Designing a minibinder against a kanamycin resistance protein

The target is the kanamycin resistance protein from Deinococcaceae.

Target sequence: MQIRYGRVELKRITELTVADWRLMHAFFRDRELADWNGARPVRLPLWLFKRILLEEEQAGDKWGFGIYTEGRLIGSVELYHLQPAFPVQPTQGTLGIMIGDRTLLGHGYGREALMALAVYAFQQLQPPLDRIRLTTFLHNVRAQRCFARVGFQVKSHAQKGDSTSVNMELTRLDFLKQLQSGGEVL

Starting binder sequence: MAFLSDVEGVYVAIRHDEDGRPVLYLHLRGRDPDNGRESIRATVPLEDLDVDDIPELVAFLESLQ

Folding the sequences together gives this model.
Amino acid sequence: MQIRYGRVELKRITELTVADWRLMHAFFRDRELADWNGARPVRLPLWLFKRILLEEEQAGDKWGFGIYTEGRLIGSVELYHLQPAFPVQPTQGTLGIMIGDRTLLGHGYGREALMALAVYAFQQLQPPLDRIRLTTFLHNVRAQRCFARVGFQVKSHAQKGDSTSVNMELTRLDFLKQLQSGGEVL
Amino acid sequence: MAFLSDVEGVYVAIRHDEDGRPVLYLHLRGRDPDNGRESIRATVPLEDLDVDDIPELVAFLESLQ
């Protein structure tokens, strides 16, 4: 089953090549990307980074994907905190996304990856998920706009230290309604 | 993964899996910005390790001190 939208294809992390794993690892070690996401660069060696991510995938703790365009890895998207927890079939998950190729930032690849994931989770997966949630920071206006264009809606705010987080949600029903009414949008 | 970038500590041991095979057991502890404290457990069969993996593991462990 192919997971595609626009210029983007998603592949499960079990499908990454050796070269892809090196590139994924480099994305997570990039200081500028980490700073942009409010995180620290990953310090794990490549083999351990790969081992941990594959073990989480095999255990059913999360669903991890590489983001590809024209056969080239450009980033990562995942659904984690799947609920209910394995071995029960999940009905929801929390989204994380990173476009690792900095030359592609601001060119719509993030939105296309999110759309590909939503089509997969809400239409291709059986049974489908009921919703996808995410948290971002209030100051990250570009990310919030991207999520809103996909159909995510703000549900709440919370204080985290000196920063305010924004909780957003996309339901299957709202996503499907959006596709029906906005058929010409995409 | 935000958690993997915020590893604060690691417990390392040699254990045996369900088949009695020796494994390197790692218990990573850290913070998840969404959920507070988090942990990840990983096992690596000793037969899967090679000499090139050891210096990298040691460097990582030293970086946590």
């Amino acid at each position: 089953m192919q997971i595609r939208y626009g210029r983007v294809e998603l592949k499960r992390i079990t499908e990454l090549t050796v070269a892809d794993w090196r590139l994924m690892h480099a994305f997570f070690r990039d200081r500028e990307l980490a700073d942009w996401n409010g995180a620290r660069p990953v310090r794990l060696p490549l083999w351990l980074f790969k081992r941990i991510l594959l073990e989480e995938e095999q255990a059913g703790d999360k669903w991890g994907f590489g983001i590809y365009t024209e056969g080239r890895l450009i980033g990562s998207v995942e659904l984690y905190h799947l609920q209910p927890a394995f071995p029960v079939q999940p009905t929801q998950g929390t989204l994380g996304i990173m476009i690792g190729d900095r030359t592609l930032l601001g060119h719509g690849y993030g939105r296309e990856a999110l759309m590909a994931l939503a089509v997969y989770a809400f239409q291709q997966l059986q049974p489908p998920l009921d919703r996808i949630r995410l948290t971002t920071f209030l100051h990250n206006v570009r990310a919030q706009r991207c999520f809103a264009r996909v159909g995510f809606q703000v549900k709440s705010h919370a204080q985290k230290g000196d920063s305010t987080s924004v909780n957003m949600e996309l339901t299957r029903l709202d996503f499907l309604k959006q596709l029906q009414s906005g058929g010409e949008v995409l | 993964m935000a958690f993997l970038s915020d590893v604060e500590g690691v417990y390392v041991a040699i254990r045996h899996d369900e088949d009695g095979r020796p494994v390197l057991y790692l218990h990573l502890r850290g913070r998840d910005p969404d959920n507070g404290r988090e942990s990840i457990r990983a096992t690596v069969p000793l037969e899967d390790l090679d000499v090139d993996d050891i210096p990298e593991l040691v460097a990582f462990l030293e970086s946590l001190q």

All structures and binding effects here come from computation, not measurement.

Step 1. Problem: Is there any binding benefit from swapping binder Arg37 to Trp and Ile40 to Thr? Solution: Yes, a predicted benefit, and this becomes the baseline. On the binder's third strand, Thr40 rests against target Ile52 as isoleucine did, and adds a hydrogen bond to target Glu56. Its methyl and hydroxyl groups plausibly suit this partly greasy, partly charged spot. Position 37 has no lasting contact either way, though neither swap is tested alone.

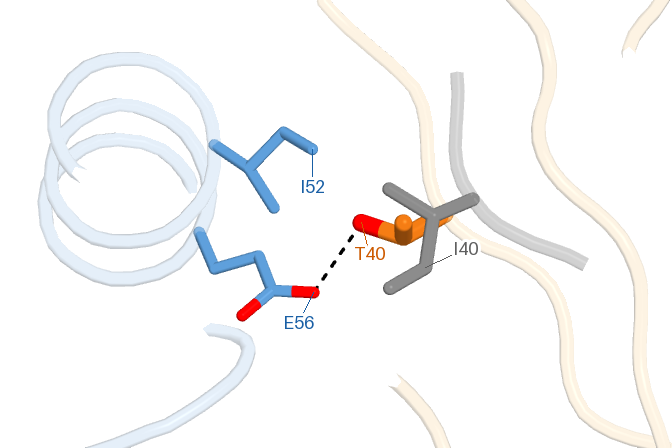
Binder Ile40 to Thr beside target Ile52 and Glu56, with the old side chain gray, the new one orange and target residues blue. Each close-up shows one of several predicted models, with close polar atoms joined by dashes; the text counts only contacts that most of the models share.

Step 2. Problem: Is the variant with binder Ser5 to Lys and Thr43 to Arg an improvement over the baseline? Solution: No, predicted binding falls back. Loop residue Ser5 hydrogen-bonds to the backbone of target Arg40. The much longer lysine loses that bond and lies against target Ala39 and Val42, so size may matter here. Strand position 43 keeps its backbone bonds to target Arg51 and Glu55.

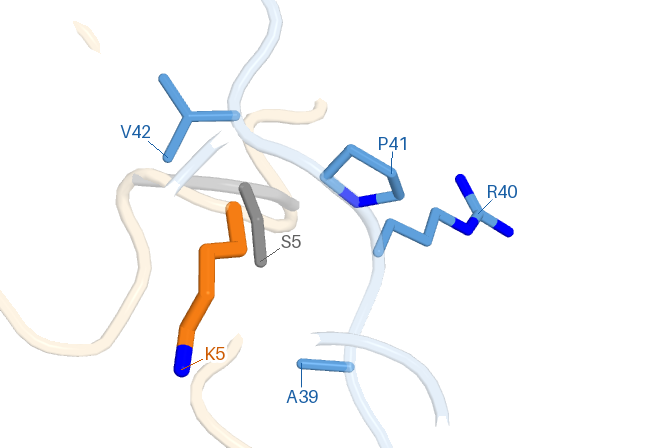
Binder Ser5 to Lys, with target Ala39, Arg40, Pro41 and Val42.

Step 3. Problem: With binder Arg41 to Gln and Leu64 to Arg, is binding stronger or weaker? Solution: Far weaker, by prediction, and the binder cannot be placed reliably. In the baseline, strand residue Arg41 only grazes target Ile52 and Glu55, and helix residue Leu64 only grazes target Arg43. Such faint contacts do not explain the loss.

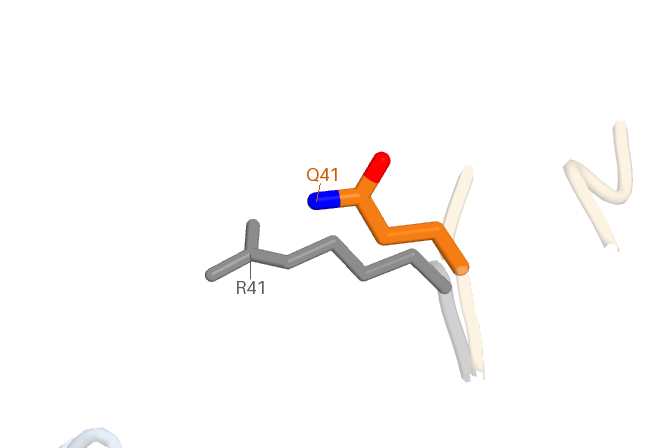
Binder Arg41 to Gln, with no target residue near enough to draw.

Step 4. Problem: Does binding gain anything from binder Asp6 to Ile, Leu28 to Phe and Phe60 to His? Solution: Nothing. The set is a large predicted liability and yields no trustworthy bound arrangement. Beforehand, Asp6 brushes target Arg40, Leu28 sits against target Ile52, and helix residue Phe60 covers target Arg43, Leu44 and Pro45. A smaller, more polar histidine may cover that patch poorly, but any of the swaps could be responsible.

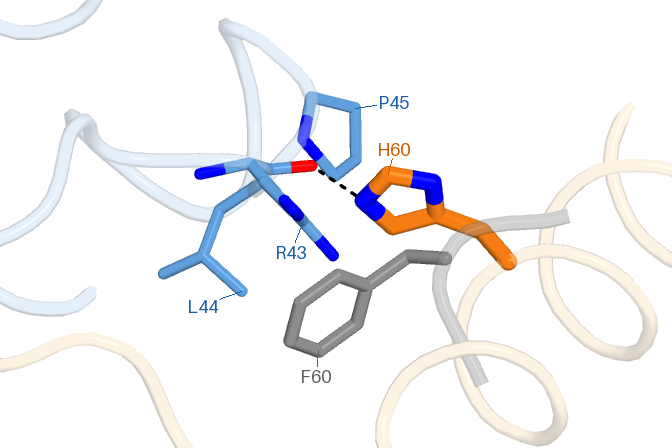
Binder Phe60 to His, with target Arg43, Leu44 and Pro45.

Step 5. Problem: Do binder Arg41 to Lys and Glu56 to Leu improve on the baseline? Solution: No, they are a predicted setback. On the binder's helix, Glu56 touches target Pro45 and hydrogen-bonds to target Trp47. Leucine keeps the proline contact but cannot accept a hydrogen bond, a likely cost. Lys41, like the arginine, hardly reaches target Ile52 and Glu55.

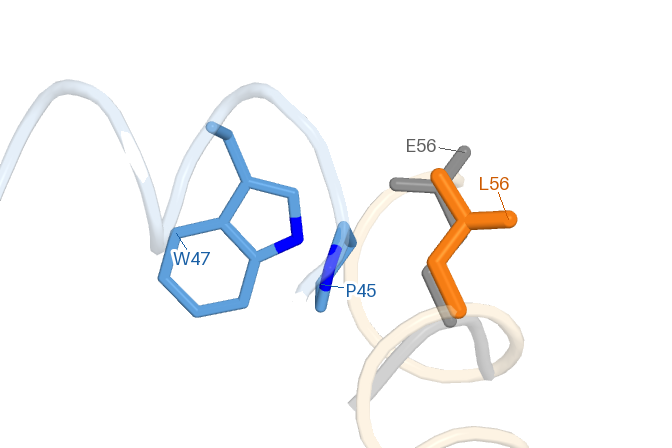
Binder Glu56 to Leu, with target Pro45 and Trp47.

Step 6. Problem: Which word fits binding after binder Ala2 to Asn, Val44 to Ile and Phe60 to Tyr: stronger or weaker? Solution: Stronger, as modelled, and all three swaps join the baseline. Val44 meets only target Arg51, while the larger isoleucine also reaches target Trp47, perhaps burying more nonpolar surface. Tyr60 preserves the ring's contacts with target Arg43, Leu44 and Pro45, and Asn2 begins to brush target Lys62 and Glu78. The credit cannot be divided among them.

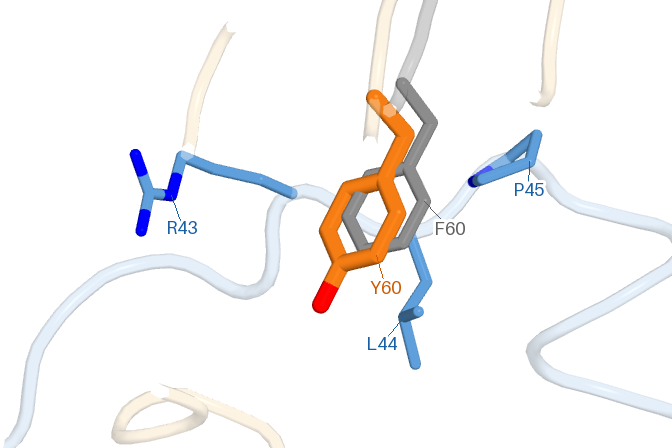
Binder Phe60 to Tyr, with target Arg43, Leu44 and Pro45.

Step 7. Problem: Any binding benefit from binder Asn35 to Gly and Thr43 to Ile? Solution: None. The pair is a computed liability. Position 35 has no lasting contact before or after, and the backbone bond at position 43 shifts from target Glu55 to Arg51. The contacts give no clear cause, though flexible glycine might loosen the strand.

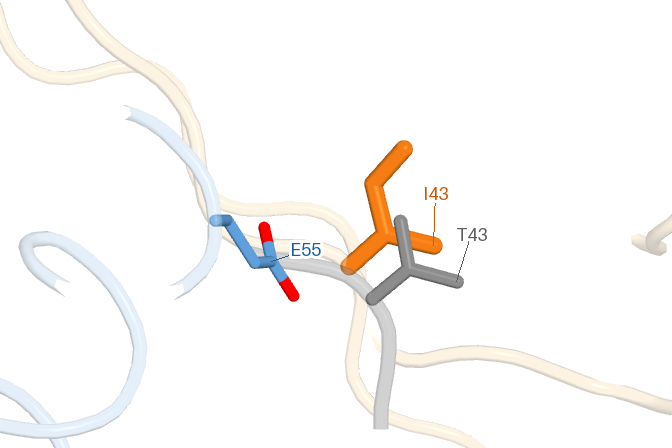
Binder Thr43 to Ile, with target Glu55.

Step 8. Problem: Is the variant with binder Leu4 to Phe and Asp53 to Glu an improvement? Solution: No, predicted binding is far worse. Loop residue Leu4 nestles among target Leu44, Ile52 and Leu53, whereas phenylalanine meets target Phe28, Val42 and Phe49. Binder Leu28 also leaves target Ile52. Position 53 on the binder's helix stays against target Trp47, so suspicion falls on the bulky ring disturbing the hydrophobic fit.

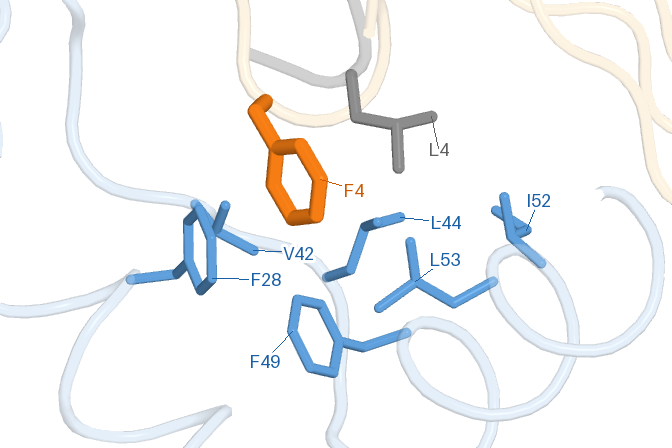
Binder Leu4 to Phe, with target Phe28, Val42, Leu44, Phe49, Ile52 and Leu53.

Step 9. Problem: Do binder Met1 to Ser, Ser5 to Gly and Asp48 to Glu make binding stronger or weaker? Solution: Stronger, by prediction, and this is the new baseline. Loop residue Asp48 scarcely reaches target Arg51, but glutamate, one carbon longer, forms a salt bridge with it. Ser1 gives up methionine's packing against target Phe28 and Glu78, and Gly5 gives up the bond to target Arg40. Nearby, binder Asp6 settles against that arginine, and Leu4 trades target Leu53 for Phe49. The bridge, the resettled loop or both may account for the gain.

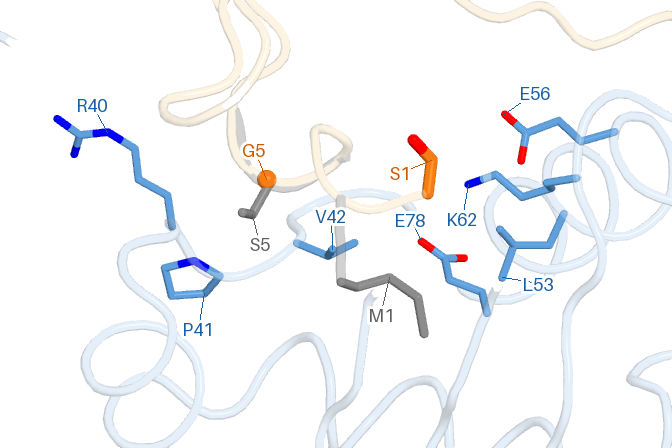
Binder Met1 to Ser and Ser5 to Gly, with the old binder laid onto the new pose, near target residues including Arg40, Val42, Leu53 and Glu78.

Step 10. Problem: Is there any benefit from binder Glu38 to Val and Ala42 to Leu, both on the third strand? Solution: None. They carry a large predicted penalty. Valine cannot keep the hydrogen bond from Glu38 to target His81. Leu42 presses on target Ile52 and Glu55, which alanine only skims, but binder Thr40 leaves Ile52, and bonds to target Tyr80 and Lys160 vanish. The added bulk may displace its neighbours.

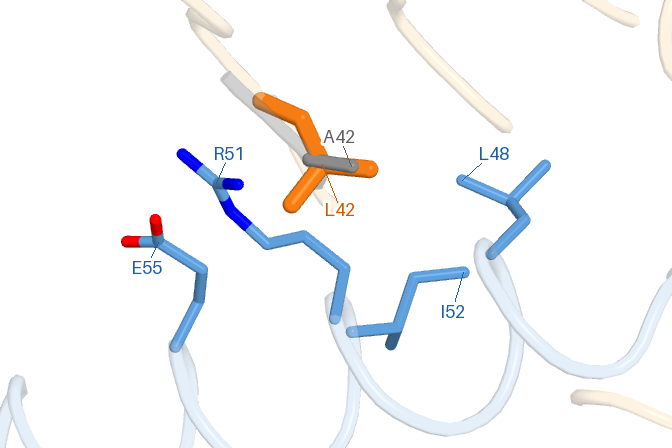
Binder Ala42 to Leu, with target Leu48, Arg51, Ile52 and Glu55.

Step 11. Problem: Do binder Gly5 to Trp and Arg41 to His improve on the baseline? Solution: No, modelled binding slips. In this baseline Arg41 forms salt bridges with target Glu55 and Asp61, and the shorter, mostly neutral histidine makes neither. Trp5 finds no stable partner, and binder Leu4 leaves its hydrophobic patch as Phe3 moves in. Either disruption could matter.

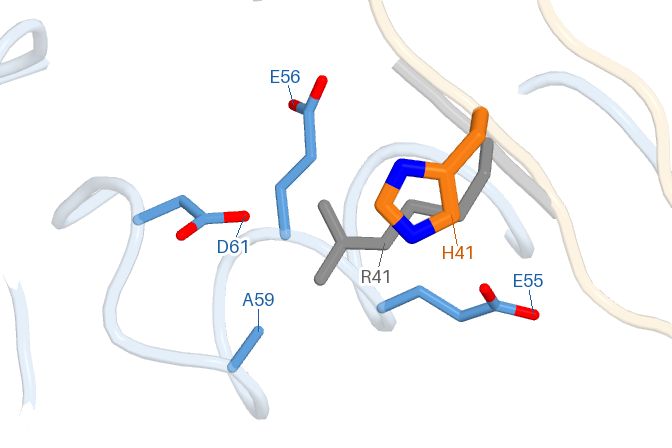
Binder Arg41 to His, with target Glu55, Glu56, Ala59 and Asp61.

Step 12. Problem: After binder Ile44 to Phe and Ser63 to Pro, is binding stronger or weaker? Solution: Much weaker, as computed. Pro63 loses serine's backbone hydrogen bond with target Arg43, and proline often distorts a helix. Phe44 still contacts target Trp47 and Arg51, but the salt bridges from binder Glu48 to target Arg51 and from binder Arg41 to target Asp61 break, possibly because the ring shifts the strand.

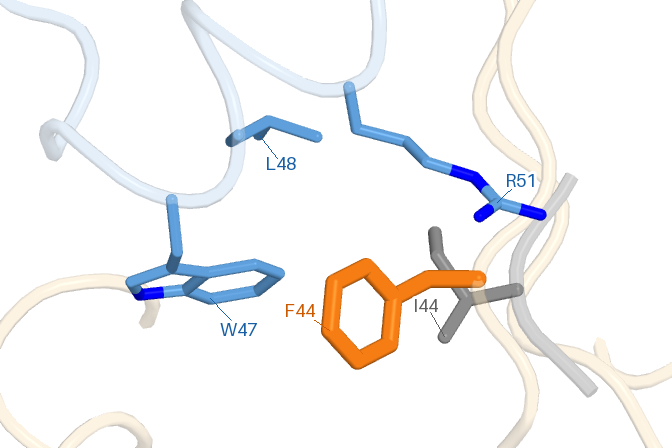
Binder Ile44 to Phe, with target Trp47, Leu48 and Arg51.

Step 13. Problem: Does binding benefit from binder Leu4 to Val and Leu26 to Ile? Solution: No, the pair is a major predicted liability. Leu4 lies against target Leu44, Phe49 and Ile52, while the shorter valine merely grazes target Val42 and Leu44. Position 26, on the second strand, stays against target Leu48. Together with step 8, this suggests that position 4 needs leucine's size and shape, although Ile26 may share the blame.

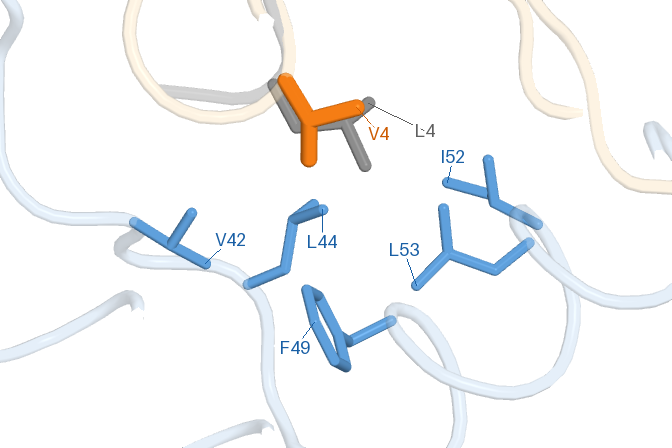
Binder Leu4 to Val, with target Val42, Leu44, Phe49, Ile52 and Leu53.

Step 14. Problem: Is the variant with binder Asp6 to Asn, Leu26 to Ile and Thr40 to Ile an improvement? Solution: No, predicted binding drops sharply. Ile40 keeps its contact with target Ile52 but has no hydroxyl for target Glu56. Neutral Asn6 eases off target Arg40, and binder Arg41 loses its salt bridges. Lost polar pairing is a plausible cause, consistent with step 1. Ile26 still meets target Leu48, yet again accompanies a large loss.

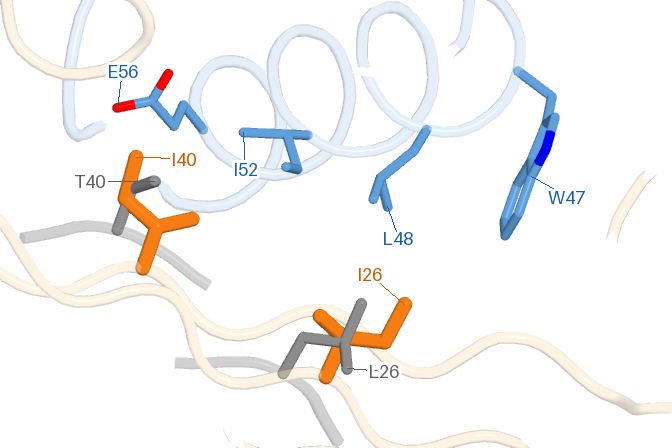
Binder Thr40 to Ile and Leu26 to Ile, with target Trp47, Leu48, Ile52 and Glu56.

Step 15. Problem: Stronger or weaker binding with binder Pro33 to Glu and Ala42 to Leu? Solution: Weaker, by prediction. Loop residue Pro33 sits against target Gly38, which glutamate only skims. Leu42 again gains target Ile52 and Glu55, while binder Thr40 loses Ile52 and binder Asp34 loses its bond to target Lys160. This echo of step 10 supports crowding at position 42, without isolating it.

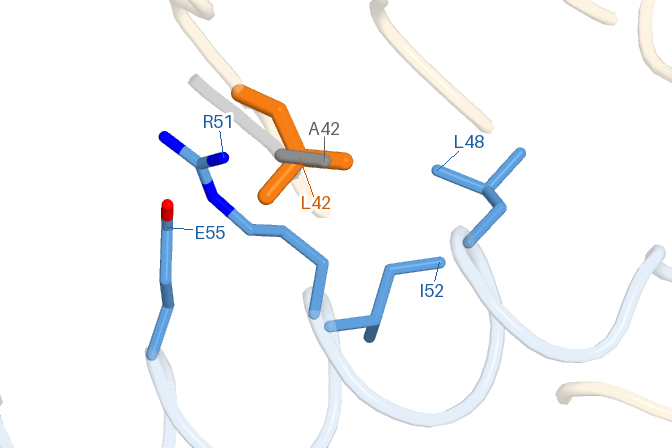
Binder Ala42 to Leu, beside target Leu48, Arg51, Ile52 and Glu55.

The best design is the baseline from step 9, which carries the swaps of steps 1, 6 and 9. It is predicted to bind far better than the start, and its interface is modelled with confidence.

Final binder sequence: SNFLGDVEGVYVAIRHDEDGRPVLYLHLRGRDPDNGWESTRATIPLEELDVDDIPELVAYLESLQ

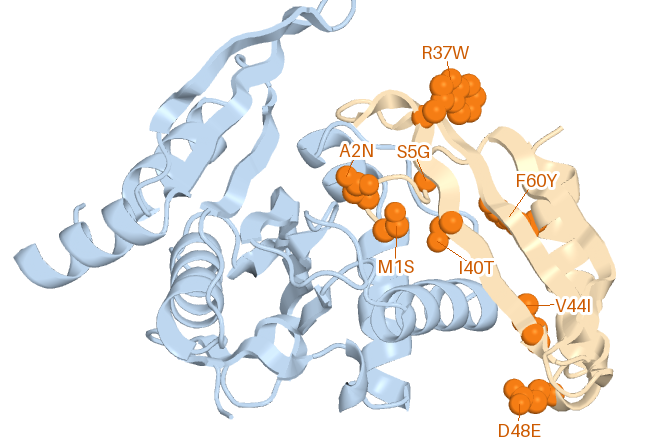
The whole final complex, with the target pale blue, the binder pale orange and side chains that differ from the start as orange spheres.

What, then, does this target want? Every step combines swaps, so preferences at single positions are inferences. The predictions favor closely fitted hydrophobic side chains: binder Leu4 on target Leu44, Phe49 and Ile52, binder Leu26 and Leu28 on target Leu48 and Ile52 respectively, and binder Ile44 and Leu49 on target Trp47. At binder position 60, they favor tyrosine or phenylalanine over target Arg43, Leu44 and Pro45.

Around that core, they favor polar partners with enough reach. Binder Thr40 pairs with target Glu56, Arg41 with target Glu55 and Asp61, and Thr43 with target Arg51 and Glu55. Binder Glu38, Glu48 and Glu56 meet target His81, Arg51 and Trp47 respectively, and binder Ser63 holds target Arg43.

On the binder, the predictions favor keeping positions 5 and 42 small. They argue against resizing Leu4, against isoleucine at 26, phenylalanine at 44 or proline at 63, and against trading hydrogen-bonding side chains for greasy ones.